The target is a DUF2188 domain-containing protein from Caulobacterales.

Target sequence: MRNPPDRLTFTVTRDRDQWAVEHLGEHSEHSRDRNEVLAAANRLARKATDAGQACQVRMSGQVGYFS

Starting nanobody, numbered sequentially along the chain: QVQLQESGGGLVAAGGSLRLSCAASGNIRSINVVGWYRQAPGKERELVASINSGGGTNYADSVKGRFTISRDNAKNTVYLAMASLKPEDTAVYYCAASFIIFDDDYPLKPADMAYWGQGTQVTVSS

Predicted structure:
Amino acid sequence: MRNPPDRLTFTVTRDRDQWAVEHLGEHSEHSRDRNEVLAAANRLARKATDAGQACQVRMSGQVGYFS
Amino acid sequence: QVQLQESGGGLVAAGGSLRLSCAASGNIRSINVVGWYRQAPGKERELVASINSGGGTNYADSVKGRFTISRDNAKNTVYLAMASLKPEDTAVYYCAASFIIFDDDYPLKPADMAYWGQGTQVTVSS
């Protein structure tokens, strides 16, 4: 088994009736507008990238469902 | 910072070919998807083709069989080879990059992209 990935993961997901950014089990950046939450996740990922950290943004919840 | 620079646009006769290039620079380690979008006057920006870090590609139905997306990792450059061009392919073509990963087919929308190039005009004359 390889070691766990070193990448920071920011997940755009549902948290009850809102979208949120999830990172290490914590939810933040709540909004009913998915695009606002995605913008926040991208901002966090850009900041991590500028700091030299590998990262990714994961899309979850009902994104792409029935599309 | 990540910067994307498109090149290769221009005027071409119907039936002709062009190759667009998207050179990426900066801290590109976390870029997982590069896509080409296009926007014709009065229309919304639409996905043309995308390529992910694993080499998987996706194409709009309107360009399948005519356009090919590819990547040269040594040059950090993504290409869009366009063949059998039609007047309806006339648009500004944009390169865009995303941090996004997902397990299933994901309809990659402009809002998903973290970085955009300035765009390059492609004009196909009849």
């Amino acid at each position: 088994m390889r070691n766990p990935p070193d990448r920071l993961t920011f997940t755009v997901t549902r948290d009850r009736d809102q979208w949120a950014v999830e990172h290490l089990g914590e939810h933040s950046e709540h909004s009913r507008d998915r695009n606002e939450v995605l913008a926040a996740a991208n901002r966090l990922a850009r900041k991590a990238t500028d700091a030299g950290q590998a990262c990714q943004v994961r899309m979850s919840g009902q994104v792409g469902y029935f599309s | 910072q990540v910067q994307l620079q498109e090149s290769g646009g221009g005027l071409v006769a119907a039936g002709g070919s062009l190759r667009l290039s998207c050179a990426a620079s900066g801290n590109i380690r976390s870029i997982n998807v590069v896509g080409w979008y296009r926007q014709a006057p009065g229309k919304e920006r639409e996905l043309v083709a995308s390529i992910n870090s694993g080499g998987g590609t996706n194409y709009a139905d309107s360009v399948k069989g005519r356009f090919t997306i590819s990547r040269d990792n040594a040059k950090n450059t993504v290409y869009l080879a366009m063949a059998s061009l039609k007047p309806e392919d006339t648009a500004v073509y944009y390169c865009a990059a995303s941090f996004i990963i997902f397990d299933d087919d994901y309809p990659l929308k402009p809002a998903d992209m973290a970085y955009w190039g300035q765009g390059t005009q492609v004009t196909v004359s009849s």

Nothing was measured at the bench: all structures and effects on binding are computed predictions.

## Variant 1: position 30

Replacing S with G at position 30, in CDR1, lowered predicted affinity. The serine had lain against the target's strand residue C55 and hydrogen-bonded to its backbone. Glycine lacks a side chain and loosens a loop, which may explain why the variant could not be docked reliably.

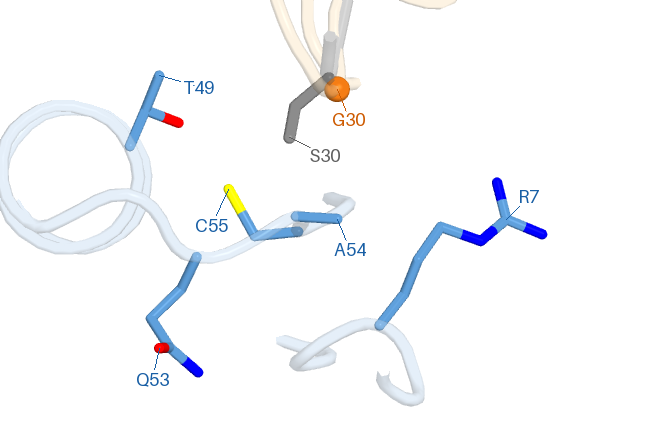
S to G at position 30 near target T49 and C55, with the old side chain gray, the new one orange and target residues blue. Dashes in these pictures mark polar contacts in a single prediction; the text goes by what most predictions agree on, which may be fewer bonds.

## Variant 2: positions 29, 112 and 115

R to I at position 29, D to L at position 112 and Y to W at position 115 together underperformed in silico. The original residues had touched target A54, L38 and R46, respectively. No dependable binding geometry emerged, and the three effects could not be separated.

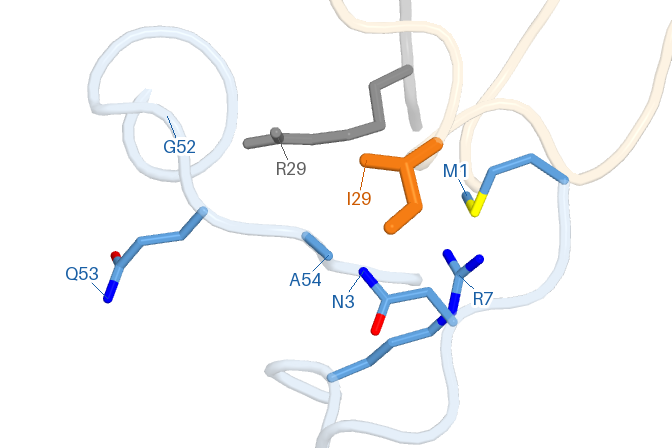
R to I at position 29 near target G52, Q53 and A54.

## Variant 3: position 29

With R to L at position 29 alone, predicted affinity increased. The CDR1 arginine had rested against A54 in a target loop, whereas the leucine's backbone hydrogen-bonded to target R7. Removing a positive charge may have eased the approach to that arginine. This variant became the parent sequence.

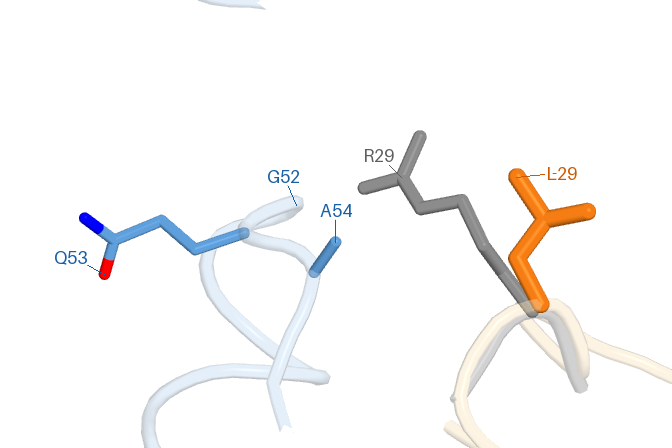
R to L at position 29 beside target G52, Q53 and A54.

## Variant 4: positions 32, 99 and 114

N to R at position 32, F to Y at position 99 and A to V at position 114 were jointly predicted to stabilize the complex. In CDR1, N32 had only grazed target Q56; R32 reached both Q56 and R7, despite sharing the latter's charge. In CDR3, Y99 kept the backbone bond to target V57 and contact with A45, R46 and V57, but traded T49 and C55 for N42. V114 stayed against N42 and lost the alanine's backbone bond to R46.

Binder L29 also reached target G52, and binder S30 hydrogen-bonded to T49 as binder N27 lost its packing there. No single replacement could be credited, and all three entered the parent sequence.

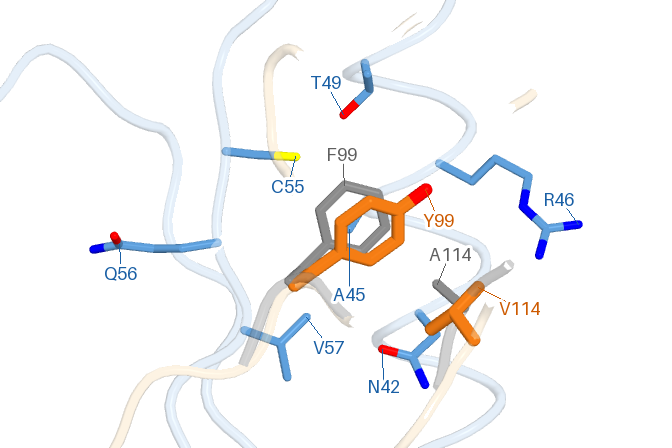
F to Y at position 99 and A to V at position 114 near target N42, R46 and V57.

## Variant 5: position 112

D to N at position 112 was expected to give a much weaker binder. This CDR3 aspartate had formed a salt bridge with R34 and touched L38, both on a target helix. Asparagine is similar in shape but neutral, so charge may have mattered, although the variant's placement was too uncertain to confirm this.

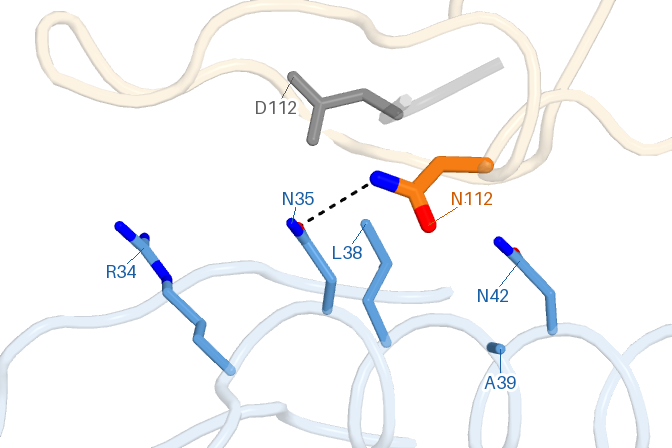
D to N at position 112 near target R34 and L38.

## Variant 6: position 29

Reverting L to R at position 29 sharply decreased predicted affinity. Leucine had lined the target loop from G52 to A54, with its backbone bonded to R7. Arginine kept only G52 of these and bonded to the T49 backbone instead, while binder Y115 lost a hydrogen bond to target R46. The loop apparently suited the compact, nonpolar side chain better.

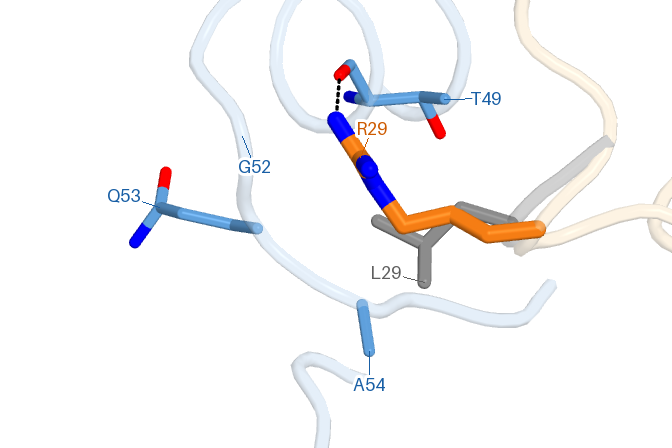
L to R at position 29 near target T49, G52 and A54.

## Variant 7: position 32

R to W at position 32 was predicted to destabilize the complex severely. Arginine had fitted against target R7 and Q56. Tryptophan removed the like-charge pairing, but its rigid rings may have fitted poorly; the modelled arrangement was too doubtful to tell.

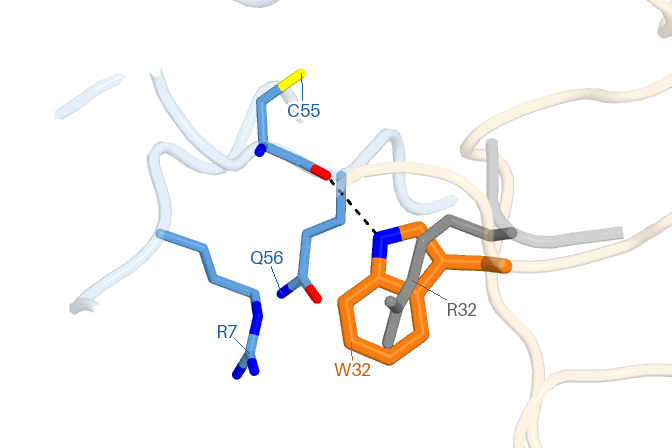
R to W at position 32 near target R7 and Q56.

## Variant 8: positions 32, 112 and 115

R to K at position 32, D to E at position 112 and Y to F at position 115 underperformed badly in silico. Every charge was preserved, yet no convincing complex formed. Lysine changed the group facing target R7 and Q56, glutamate lengthened the acid facing R34, and phenylalanine lacked the hydroxyl available to bond with R46. Any of these could have contributed.

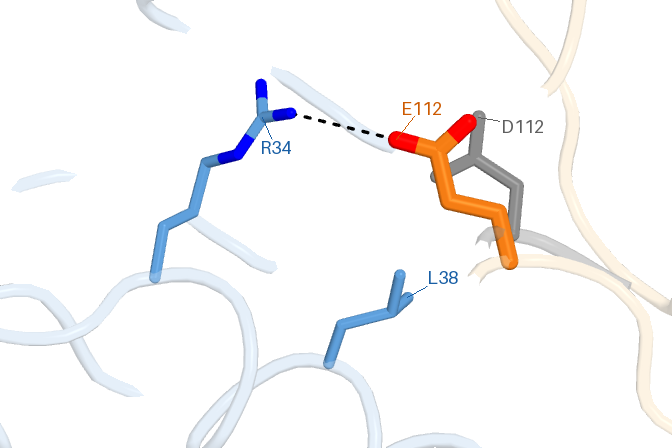
D to E at position 112 near target R34 and L38.

## Variant 9: positions 32, 99 and 112

Predicted affinity fell steeply with R to N at position 32, Y to L at position 99 and D to S at position 112. These replacements shortened the residue reaching target R7, removed the ring between the target's helix and strand, and took away the charge opposite R34. The new contacts could not be established.

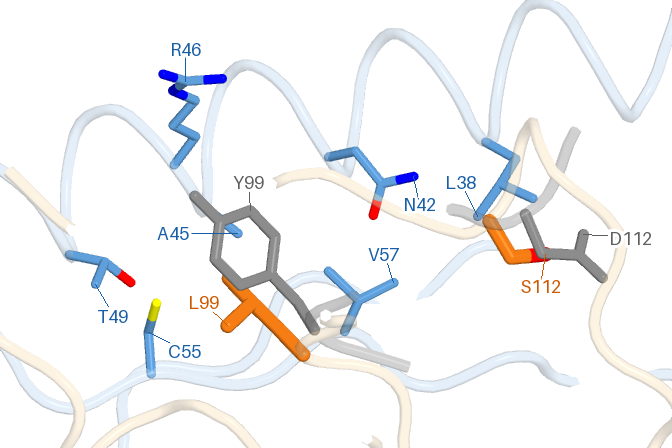
Y to L at position 99 and D to S at position 112 near target L38, R46 and V57.

## Variant 10: positions 29, 101 and 112

L to F at position 29, I to L at position 101 and D to N at position 112 gave what was expected to be a far weaker binder. Binder I101 had touched target Q56 and R58 and paired its backbone with V57 and M59, a role suited to a β-branched residue. Docking was inconclusive, and because N112 was already costly alone, little could be learned about F29 or L101.

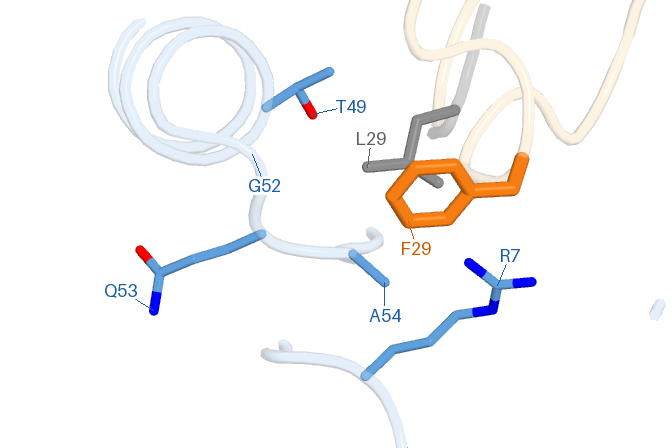
L to F at position 29 near target G52, Q53 and A54.

## Variant 11: positions 30, 32 and 99

S to Y at position 30, R to E at position 32 and Y to K at position 99 were predicted to be strongly destabilizing. Glutamate might have attracted target R7, but tyrosine put bulk where serine had nestled between T49 and C55, and lysine brought positive charge near R46. With no trustworthy structure, these explanations remained tentative.

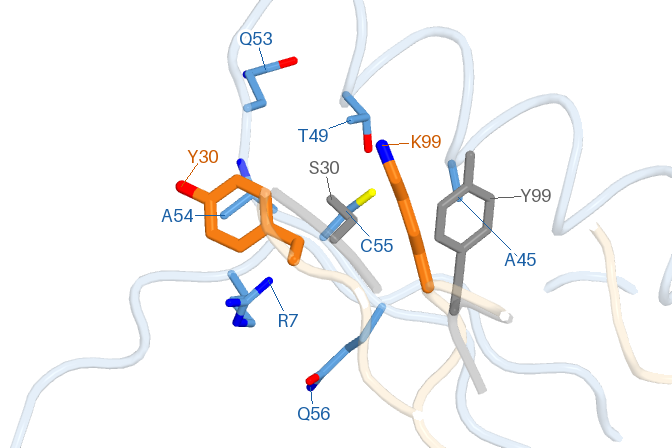
Y to K at position 99 and S to Y at position 30, laid onto the parent's pose near target A45, T49 and C55.

## Variant 12: positions 101, 102 and 112

A large decrease in predicted affinity followed I to T at position 101, F to V at position 102 and D to K at position 112. Threonine offered less nonpolar surface to target Q56 and R58, while binder F102 had only brushed M59. Lysine could have repelled target R34, but the binding mode was unresolved and no cause was isolated.

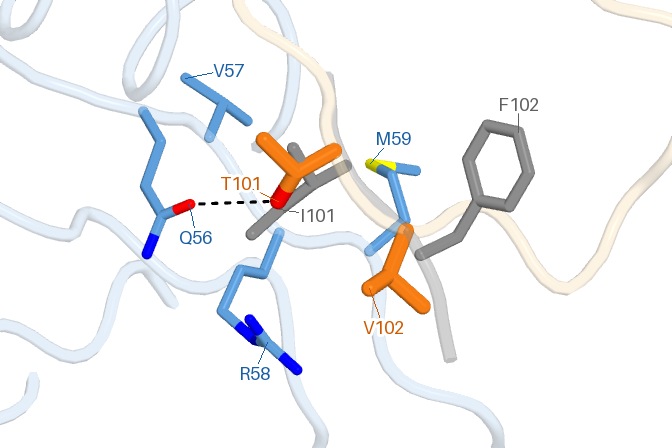
I to T at position 101 and F to V at position 102 near target Q56, R58 and M59.

## Variant 13: position 30

S to T at position 30 greatly underperformed in silico. Serine had hydrogen-bonded to target T49 and the C55 backbone. Threonine kept the hydroxyl, yet the nanobody found no reliable position, suggesting that even an added methyl group crowded this site.

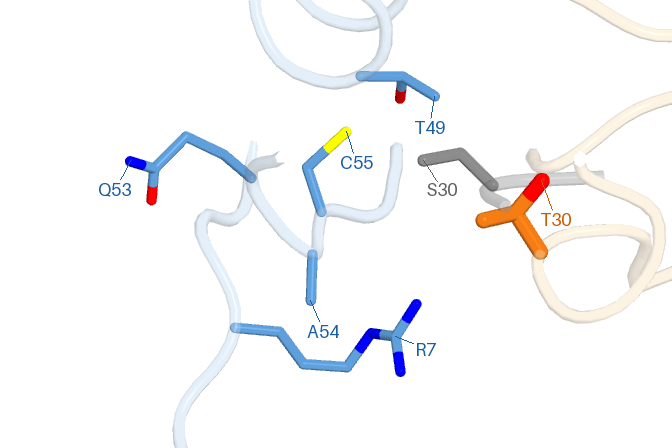
S to T at position 30 near target T49 and C55.

## Variant 14: positions 99, 106 and 112

Y to W at position 99, Y to F at position 106 and D to N at position 112 markedly reduced predicted affinity. W99 kept the tyrosine's contacts and added a hydrogen bond to target N42. However, F106 and N112 both lost their links to target R34, F106 left V63, and N112 scarcely reached L38. CDR1 packing also thinned, so the losses plausibly outweighed any gain.

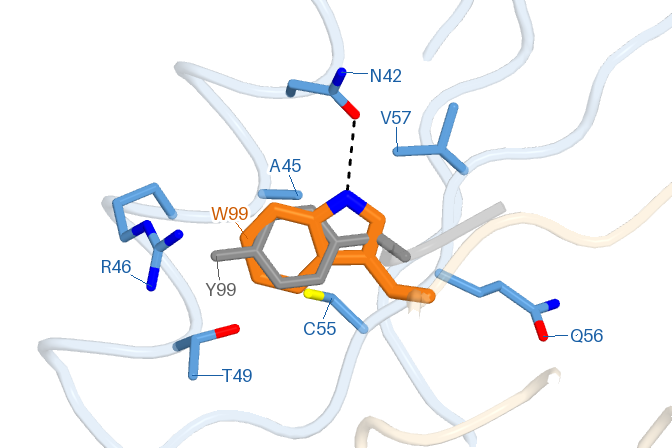
Y to W at position 99 near target N42, R46 and V57.

## Variant 15: positions 29, 32 and 99

Restoring starting residues through L to R at position 29, R to N at position 32 and Y to F at position 99 was expected to weaken binding greatly. R29 gave up leucine's loop packing despite a new bond to the target's G52 backbone, N32 only skimmed C55 and Q56, and F99 exchanged N42 for T49. CDR3 also lost its links to target R34 and its backbone bond to M59. R29 had been costly alone and could account for much of this.

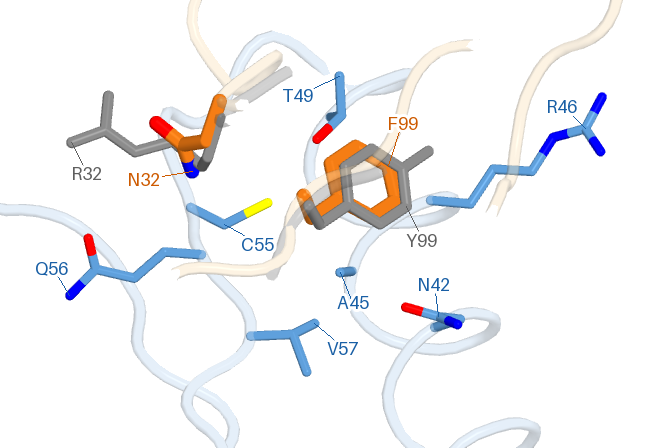
Y to F at position 99 and R to N at position 32 near target N42, T49 and Q56.

## Variant 16: positions 29, 99 and 106

L to Y at position 29, Y to W at position 99 and Y to D at position 106 decreased predicted affinity. W99 again bonded to target N42, and binder F102 and D103 gained contacts along the target strand. Yet Y29 retained only A54, and D106 made no lasting contact where tyrosine had reached R34, M59 and V63. Binder S30 also let go of target T49, and binder R32 of Q56. The gains apparently did not compensate.

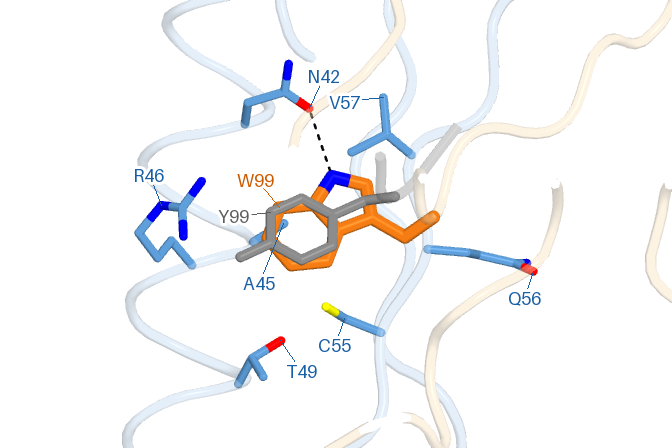
Y to W at position 99 among target N42, A45, C55 and V57.

## Variant 17: position 100

I to L at position 100, in CDR3, outperformed the parent sequence in silico. Leucine kept the nonpolar contacts with target V57 and M59 but lost L38, and the salt bridge between binder D112 and target R34 disappeared. The contacts did not explain the improvement. The replacement was retained.

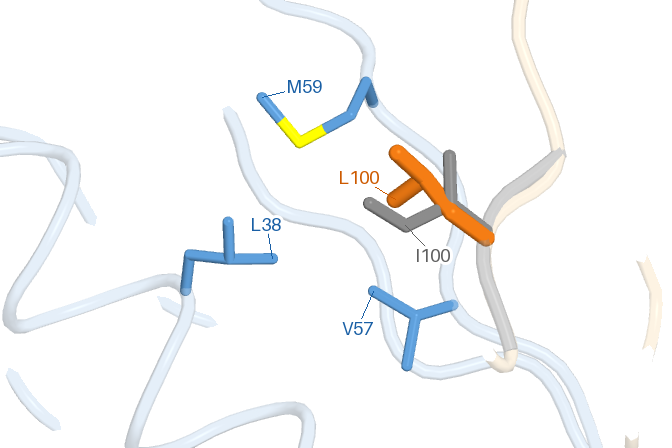
I to L at position 100 near target L38, V57 and M59.

## The resulting design

Variant 17 was the best overall, with a confidently modelled interface and far higher predicted affinity than the start. It carried L29, R32, Y99, L100 and V114.

Final sequence: QVQLQESGGGLVAAGGSLRLSCAASGNILSIRVVGWYRQAPGKERELVASINSGGGTNYADSVKGRFTISRDNAKNTVYLAMASLKPEDTAVYYCAASYLIFDDDYPLKPADMVYWGQGTQVTVSS

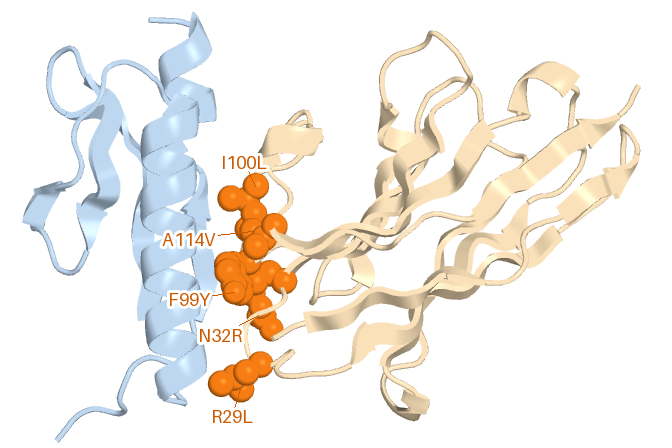
The whole final complex, with the target pale blue, the binder pale orange and side chains differing from the start as orange spheres.

## What the target wanted

The predictions favored a CDR3 that paired with the target's strand, using the backbones of binder residues 99 and 101 against V57 and M59. The preferred side chains were an aromatic at 99 between helix and strand, leucine at 100 against V57 and M59, and isoleucine at 101 beside Q56 and R58. Binder Y106 covered target M59 and binder V114 met N42, though Y99, I101, Y106 and V114 were never varied alone.

In CDR1, the predictions favored leucine over arginine at 29, along the target's G52 to A54 loop. Position 30 called for serine's small hydroxyl side chain near T49 and C55; both glycine and threonine fared worse. Arginine at 32 was preferred to tryptophan despite the neighboring target R7.

Aspartate at 112 was worth keeping, since every variant that replaced it underperformed in silico, although the best design lacked its salt bridge to target R34. The main things to avoid were arginine at 29, added bulk at 30 or 32, and loss of D112.